Client: The target is glutaredoxin from Rhodanobacteraceae: MACFIGGLFGAPLARVTYARLFPPPEFVAGDYSRLYAEAGTPVVLFSTSTCPYCKKTRALFDAAGVQYADYVIDESESAEQKFKSIGGSAVPLVFIGDREIRGFREATIRHSLALVRKPTG

The starting minibinder is: EVRIEEVRYDPYKEEVILEARSKNYNFGVYYAFDPEDDYIYLIALAYDKNGRRLKEKYIFRFRKEDLLQ

Backbone model:
């Protein structure tokens, strides 16, 4: 079984090398004001109840003390329909400011929170 | 009764391509993603034939390397 692995990994190795040269974007910039208005919060999360990365995202927001909406798509049909309507496929999906962040990109999420959490005055 | 027909991971787009079939259910299929982790979770939310959401939901764990080809 293990003896033939080298021949099978040729394509995966090439893909890993390519991804290091041309990494996917950390976020998609856009105008997400409609989502925040509908949610009534400055941060929006689409998640599932069972996903470990979703649990980490909630813990991150809770520790930061941010007000966020949590659309839990496996517990709410309306949350799932909203997720589909915006083309959602991956969880967690996070909206902060002008950024849509796909997946648990911890550093990107923390940085985006810092950009929008400004003291008044 | 639930069959995962094909699962592939595209490391360039960080997307999962998935086919699942069941005679008795339709599924909304999603994936849980962390770019730094070796795993991906697939999440299937069941619907009846009339499009009504059922209580059944499933989560599966795959190693990314197993989904590349």
């Amino acid at each position: 079984m293990a003896c033939f692995i080298g021949g099978l990994f040729g394509a995966p190795l090439a893909r890993v090398t390519y991804a290091r040269l041309f990494p996917p974007p950390e976020f998609v910039a856009g105008d997400y004001s409609r989502l925040y208005a509908e949610a009534g919060t400055p941060v929006v999360l689409f998640s599932t109840s069972t996903c470990p990365y979703c649990k980490k995202t909630r813990a991150l927001f809770d520790a930061a003390g941010v007000q966020y909406a949590d659309y839990v798509i496996d517990e709410s049909e309306s949350a799932e329909q909203k997720f589909k309507s915006i083309g959602g496929s991956a969880v967690p999906l996070v909206f902060i400011g002008d950024r849509e962040i796909r997946g648990f990109r911890e550093a990107t999420i923390r940085h985006s929170l810092a950009l929008v959490r400004k003291p008044t005055g | 009764e639930v069959r995962i027909e094909e699962v592939r991971y595209d490391p360039y787009k960080e997307e999962v391509i998935l086919e699942a079939r069941s005679k008795n259910y339709n599924f909304g299929v999603y994936y849980a993603f962390d770019p730094e982790d070796d795993y991906i979770y697939l999440i299937a939310l069941a619907y009846d034939k009339n499009g009504r959401r059922l209580k059944e939901k499933y989560i599966f764990r795959f190693r990314k390397e197993d989904l590349l080809q």

Consultant: Every structure and outcome here reflects a computed prediction of the interface, not a laboratory measurement.

Client: Binder D34 rests against target Y53 and F104, while binder R53 touches target I73, D74 and E77 and salt-bridges E80. Do D34→V and R53→Y give the target a stronger partner?

Consultant: No, a far weaker one is predicted. The variant finds no reliable placement, so contacts cannot show which substitution is responsible.

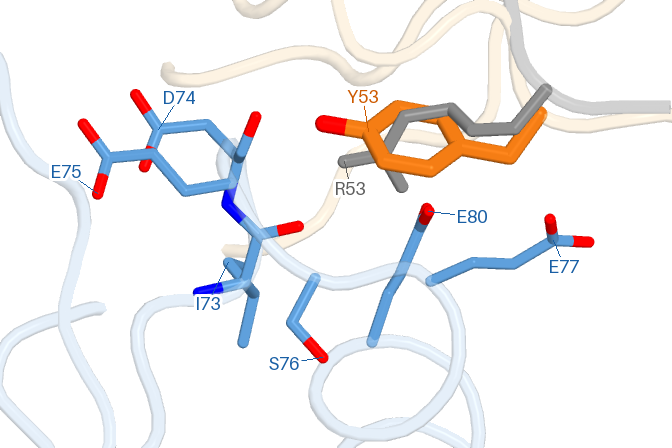
R53→Y overlaid on the starting pose near target I73, D74 and E80, with the old side chain gray, the new orange and target residues blue. Dashes in these pictures mark polar contacts in a single prediction; the text goes by what most predictions agree on, which may be fewer bonds.

Client: Binder E14 touches target P24 and salt-bridges R105. Would E14→Q with R53→L make binding worse or better?

Consultant: Worse, in the prediction. The pose shifts, Q14 has no steady contact, and L53 lies against target D74, E75 and E77. Losing either residue's salt bridge could explain it.

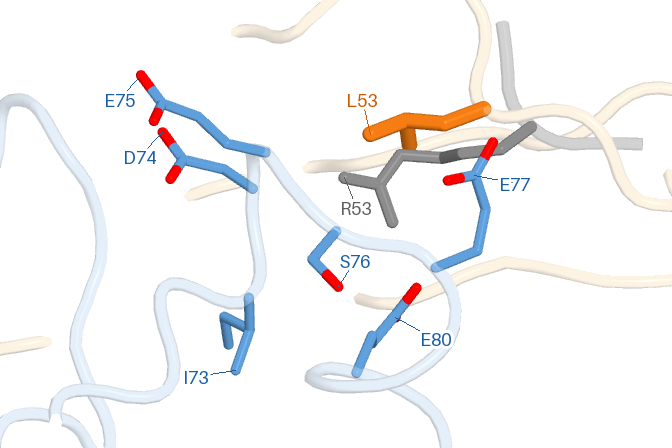
R53→L beside target D74, E75, E77 and E80.

Client: Does R53→H alone, at that same acidic patch, lose affinity?

Consultant: No, predicted affinity is preserved. H53 hydrogen-bonds to target I73, E77 and E80, so polar contacts can apparently replace the salt bridge. The starting design remains the parent sequence.

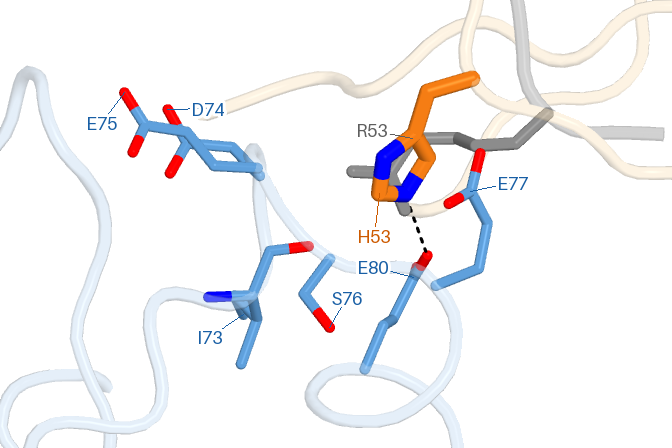
R53→H beside target I73, D74, E77 and E80.

Client: Binder I17 has no steady target contact; F33 touches target G103 and pairs backbones with V91 and F104. Would you keep or drop I17→T with F33→L?

Consultant: Keep it as the parent sequence; predicted binding improves. L33 retains the backbone bonds and touches target A90. Leucine may fit better, but neither substitution is tested alone.

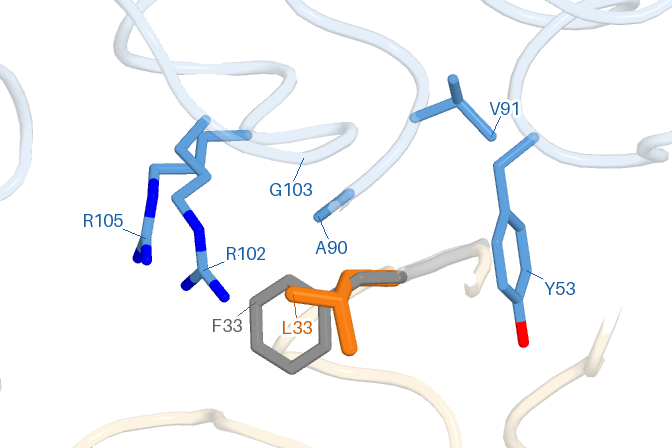
F33→L near target A90, V91 and G103.

Client: Binder I40 only grazes target Y53. Does I40→V make the binder stickier?

Consultant: Yes, stickier as modelled, and it carries forward. V40 still only grazes that tyrosine, but binder Y47 gains a hydrogen bond to target Q81, suggesting an indirect effect.

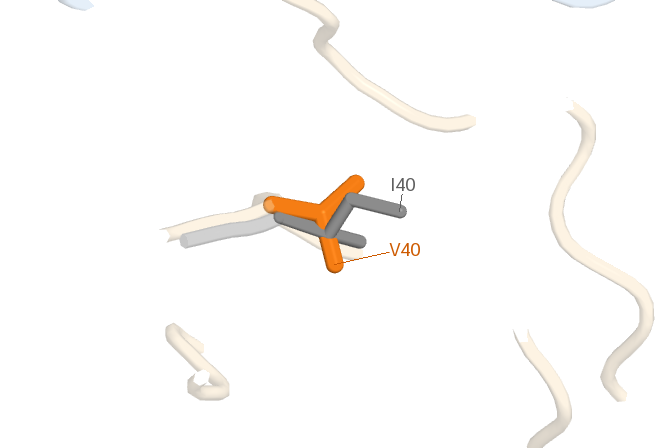
I40→V, with no target residue close enough to draw.

Client: Binder A32 sits against target C51 and Y53, and binder P35 against target R105. Is binding enhanced by A32→Y with P35→D?

Consultant: No, predicted binding is greatly diminished. Y32 reaches target T48, T50, C51, P52 and V91, but D35 leaves target R105, and binder L33 and D34 lose target F104. Tyrosine's bulk or the loss of rigid proline may displace this loop.

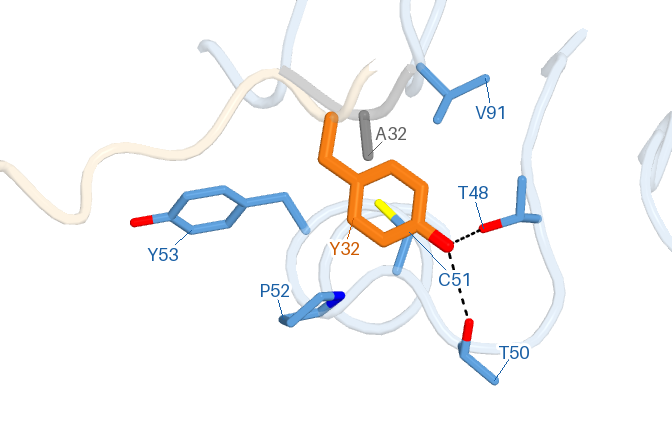
A32→Y among target T48, T50, C51, P52 and V91.

Client: Does replacing that alanine alone, with A32→P, give a stronger partner than the parent sequence?

Consultant: No, a much weaker one is expected, with no dependable pose. Proline probably distorts the strand between binder Y31 and L33, which both pair with the target's backbone.

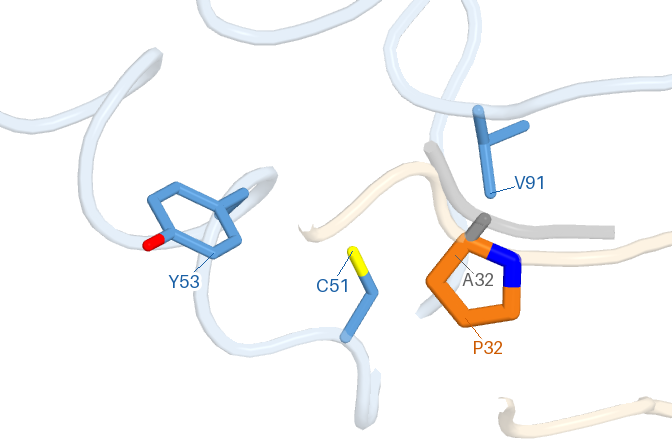
A32→P near target C51, Y53 and V91.

Client: Binder E14 contacts target P24, R102 and R105; binder Y47 hydrogen-bonds to target E80 and Q81. Would E14→I with Y47→R bind worse or better?

Consultant: Worse, as computed. I14 has no steady contact, while R47 salt-bridges target E77 and E80 but approaches positive K84. Either the lost E14 contacts or charge repulsion could contribute.

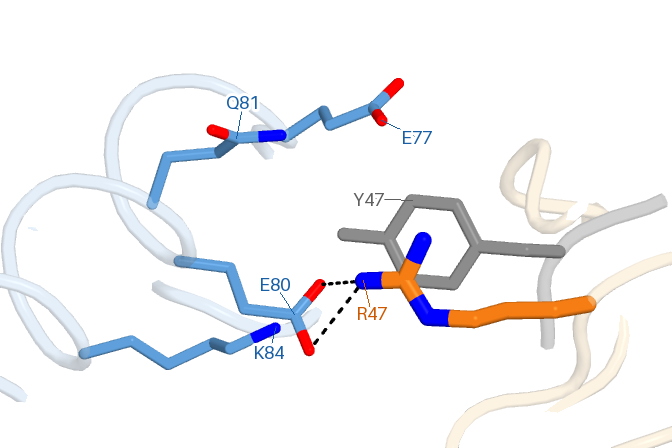
Y47→R near target E77, E80, Q81 and K84.

Client: Binder Y31 pairs backbones with target S89 and V91 and hydrogen-bonds to R102. Does the Y31→F variant lose affinity?

Consultant: Yes, predicted affinity drops. F31 keeps the backbone pairing and ring contacts but loses the bond to target R102, so the hydroxyl appears to matter.

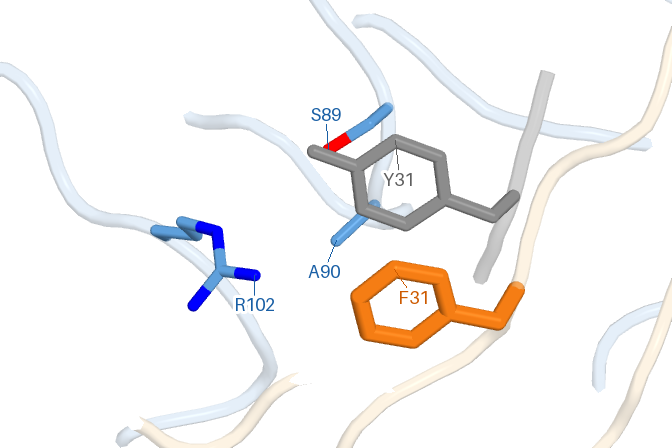
Y31→F beside target S89, A90 and R102.

Client: Binder L18, in a loop, makes no lasting target contact. Keep L18→F or drop it?

Consultant: Keep it; modelled binding improves, and it joins the parent sequence. F18 makes no lasting contact either, so the interface does not explain the gain.

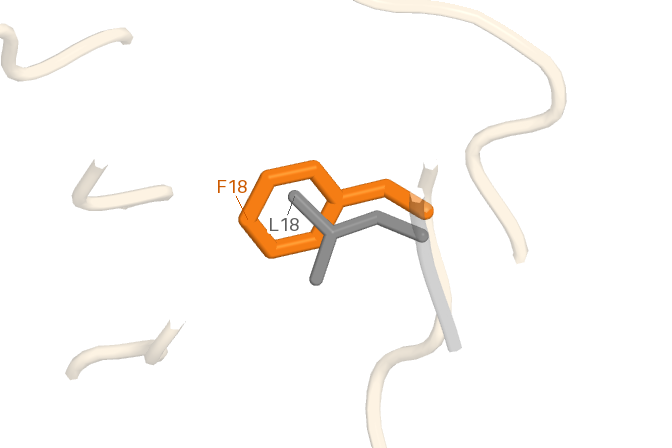
L18→F, with no target residue near enough to show.

Client: Binder D37 touches and hydrogen-bonds to target Y53. Does D37→E make the binder stickier?

Consultant: No, about equally sticky in the prediction, so D37 stays. E37 trades the hydrogen bond for a salt bridge to target K56, perhaps an even exchange.

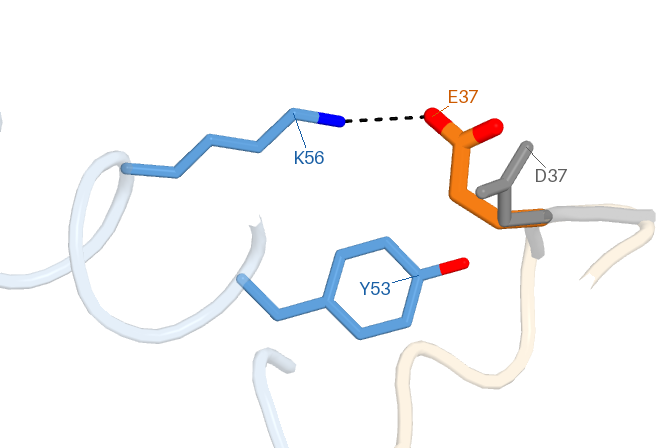
D37→E beside target Y53 and K56.

Client: Binder G28, in a strand, just brushes target E80. Is binding enhanced by G28→S?

Consultant: No, predicted binding is diminished. S28 hydrogen-bonds to target E80 and K84, while binder L45 loses target I73 and E80. Even a small side chain may crowd this spot.

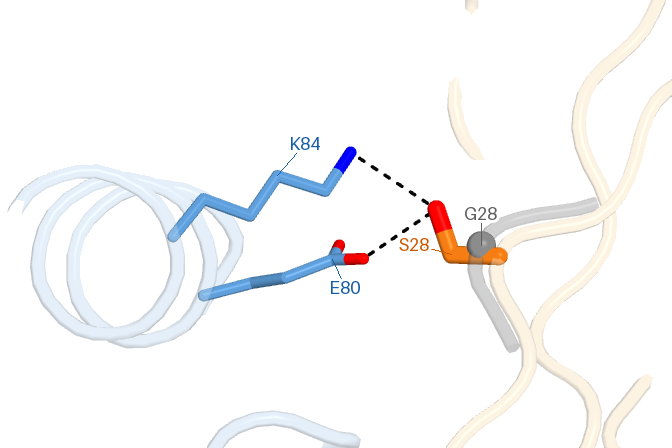
G28→S beside target E80 and K84.

Client: Binder Y41 lies against target P52 and Y53. Does Y41→W make a stronger partner?

Consultant: No, an equivalent one is predicted, so Y41 stays. W41 covers the same residues, suggesting either aromatic ring serves.

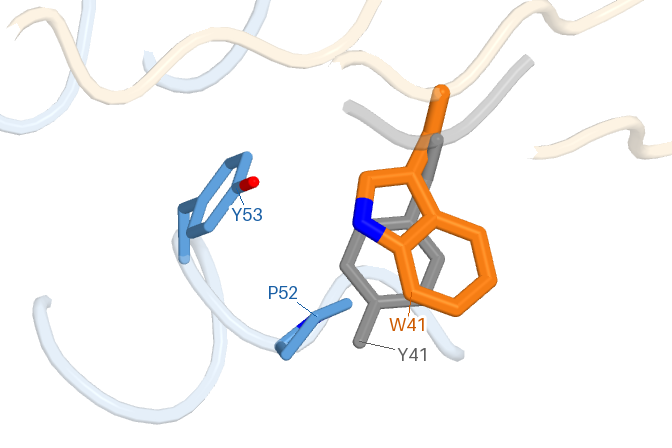
Y41→W against target P52 and Y53.

Client: Binder K57 hydrogen-bonds to target S49 and salt-bridges D74. Would K57→V make binding worse or better?

Consultant: Neither, as modelled, and K57 stays. V57 simply rests against target D74, so those polar bonds seem dispensable.

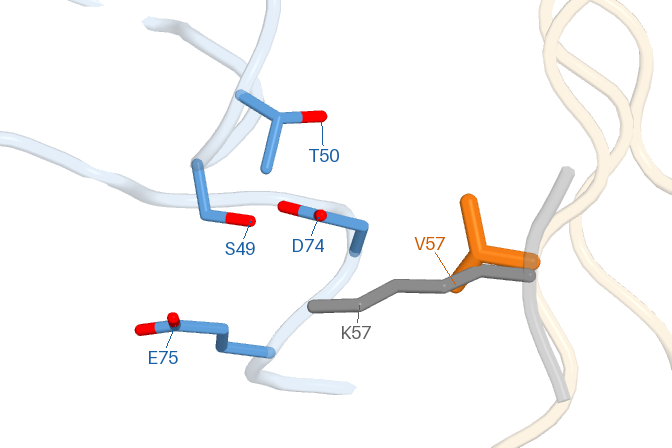
K57→V near target S49 and D74.

Client: Does Y41→Q, replacing the ring against target P52 and Y53, lose affinity?

Consultant: Yes, predicted affinity falls sharply. Q41 only skims target T50, C51 and P52, and binder I43 loses target T48. Since tryptophan is tolerated, this patch probably needs a broad ring.

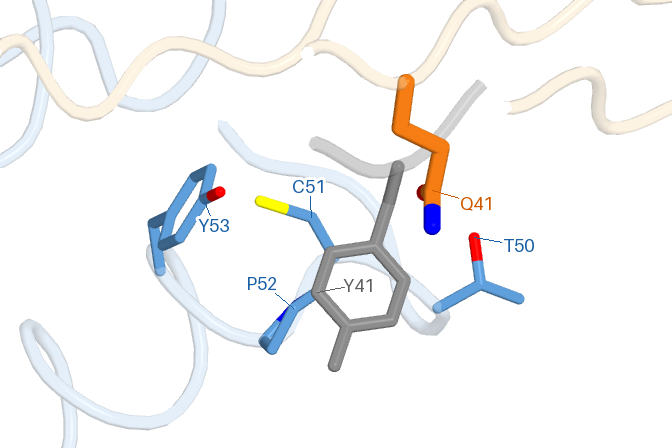
Y41→Q near target T50, C51, P52 and Y53.

Client: Binder L33 pairs backbones with target V91 and F104 and now touches G103. Keep L33→M or drop it?

Consultant: Either way; predicted binding hardly shifts, and L33 stays. M33 retains the backbone bonds, which may matter most here, although binder E14 and Y31 lose their bonds to target R102.

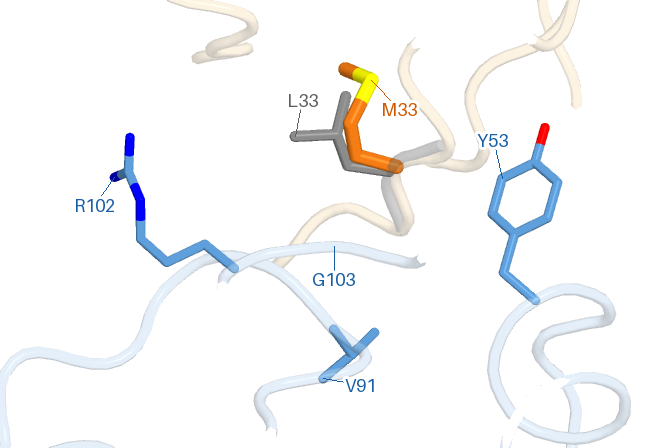
L33→M near target V91, R102 and G103.

Client: Binder K13 bonds through its backbone to target R102, and binder G28 brushes target E80. Do K13→R and G28→S make the binder stickier?

Consultant: No, less sticky by prediction. R13 only grazes target P24 and R102, and S28 again bonds to target E80 and K84. The serine, unfavorable alone, may be enough to explain it.

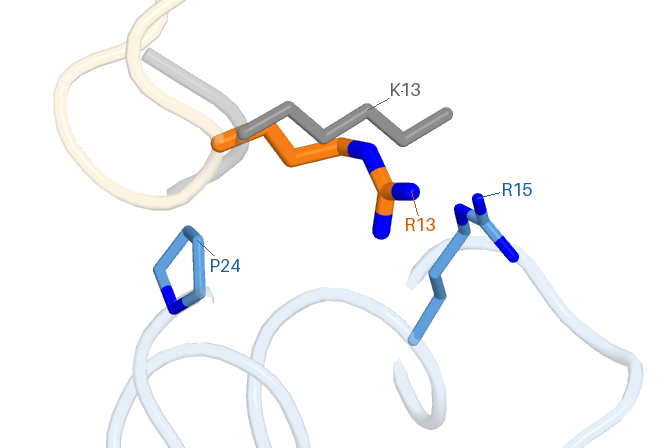
K13→R near target R15 and P24.

Client: Binder Y47 hydrogen-bonds to target E80 and Q81. Is binding enhanced by Y47→K?

Consultant: No, computed binding is essentially unaltered, so Y47 stays. K47 salt-bridges target E80 but sits near K84, and attraction may offset repulsion.

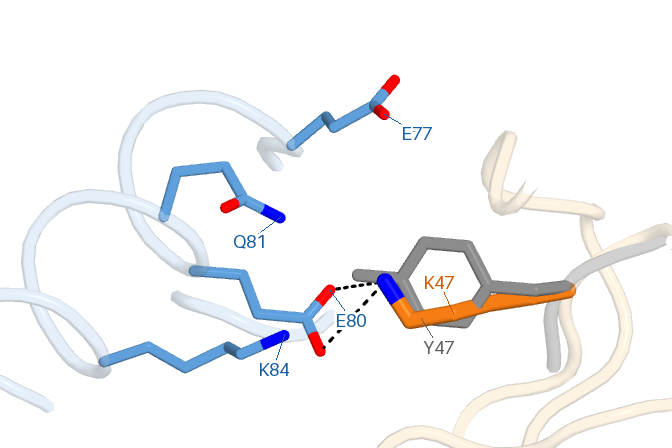
Y47→K near target E80, Q81 and K84.

Client: Binder R52 has no steady target contact, and G28 scarcely reaches target E80. Does G28→S with R52→N give a stronger partner?

Consultant: No, a weaker one is predicted. N52 grazes target E77, S28 repeats its bonds, and binder L45 again loses target I73 and E80. Serine is the likely cause, though the L45 loss cannot be the whole reason: R53→H and Y47→K share it without penalty.

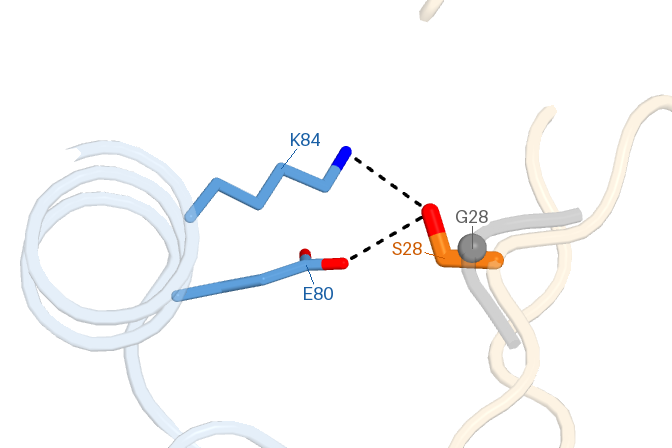
G28→S next to target E80 and K84.

Client: Which design comes out best overall?

Consultant: The one carrying I17→T, L18→F, F33→L and I40→V, predicted to bind far better than the start, with a confidently modelled interface: EVRIEEVRYDPYKEEVTFEARSKNYNFGVYYALDPEDDYVYLIALAYDKNGRRLKEKYIFRFRKEDLLQ

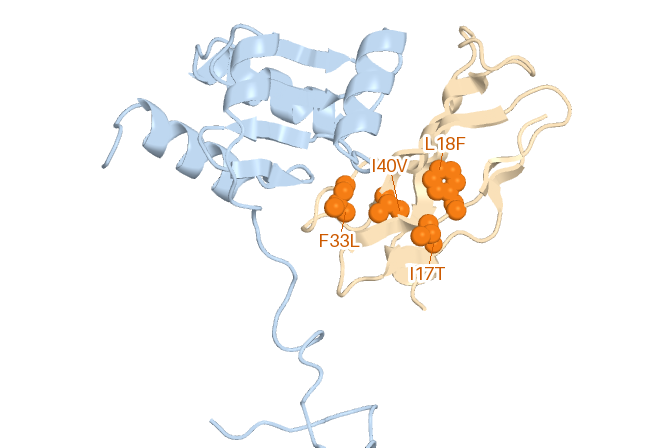
The final complex, with the target pale blue, the binder pale orange and side chains that differ from the start as orange spheres.

Client: What does this target want from a binder?

Consultant: The predictions favor backbone pairing of binder positions 31 and 33 with target S89, V91 and F104. They favor tyrosine at 31, to reach target R102, alanine at 32, and leucine or methionine at 33. Binder position 41 wants an aromatic ring against target P52 and Y53.

The target's acidic patch accepts arginine or histidine at binder position 53 and tyrosine or lysine at 47, while 57 tolerates valine. Binder E14, facing target R105, looks worth keeping, though no variant isolates it. F18 and V40 are favored despite little or no target contact.

The predictions argue against proline at 32, glutamine at 41, phenylalanine at 31, and the pairs A32→Y with P35→D and D34→V with R53→Y. They also prefer glycine to serine at 28, where added hydrogen bonds come with weaker predicted binding.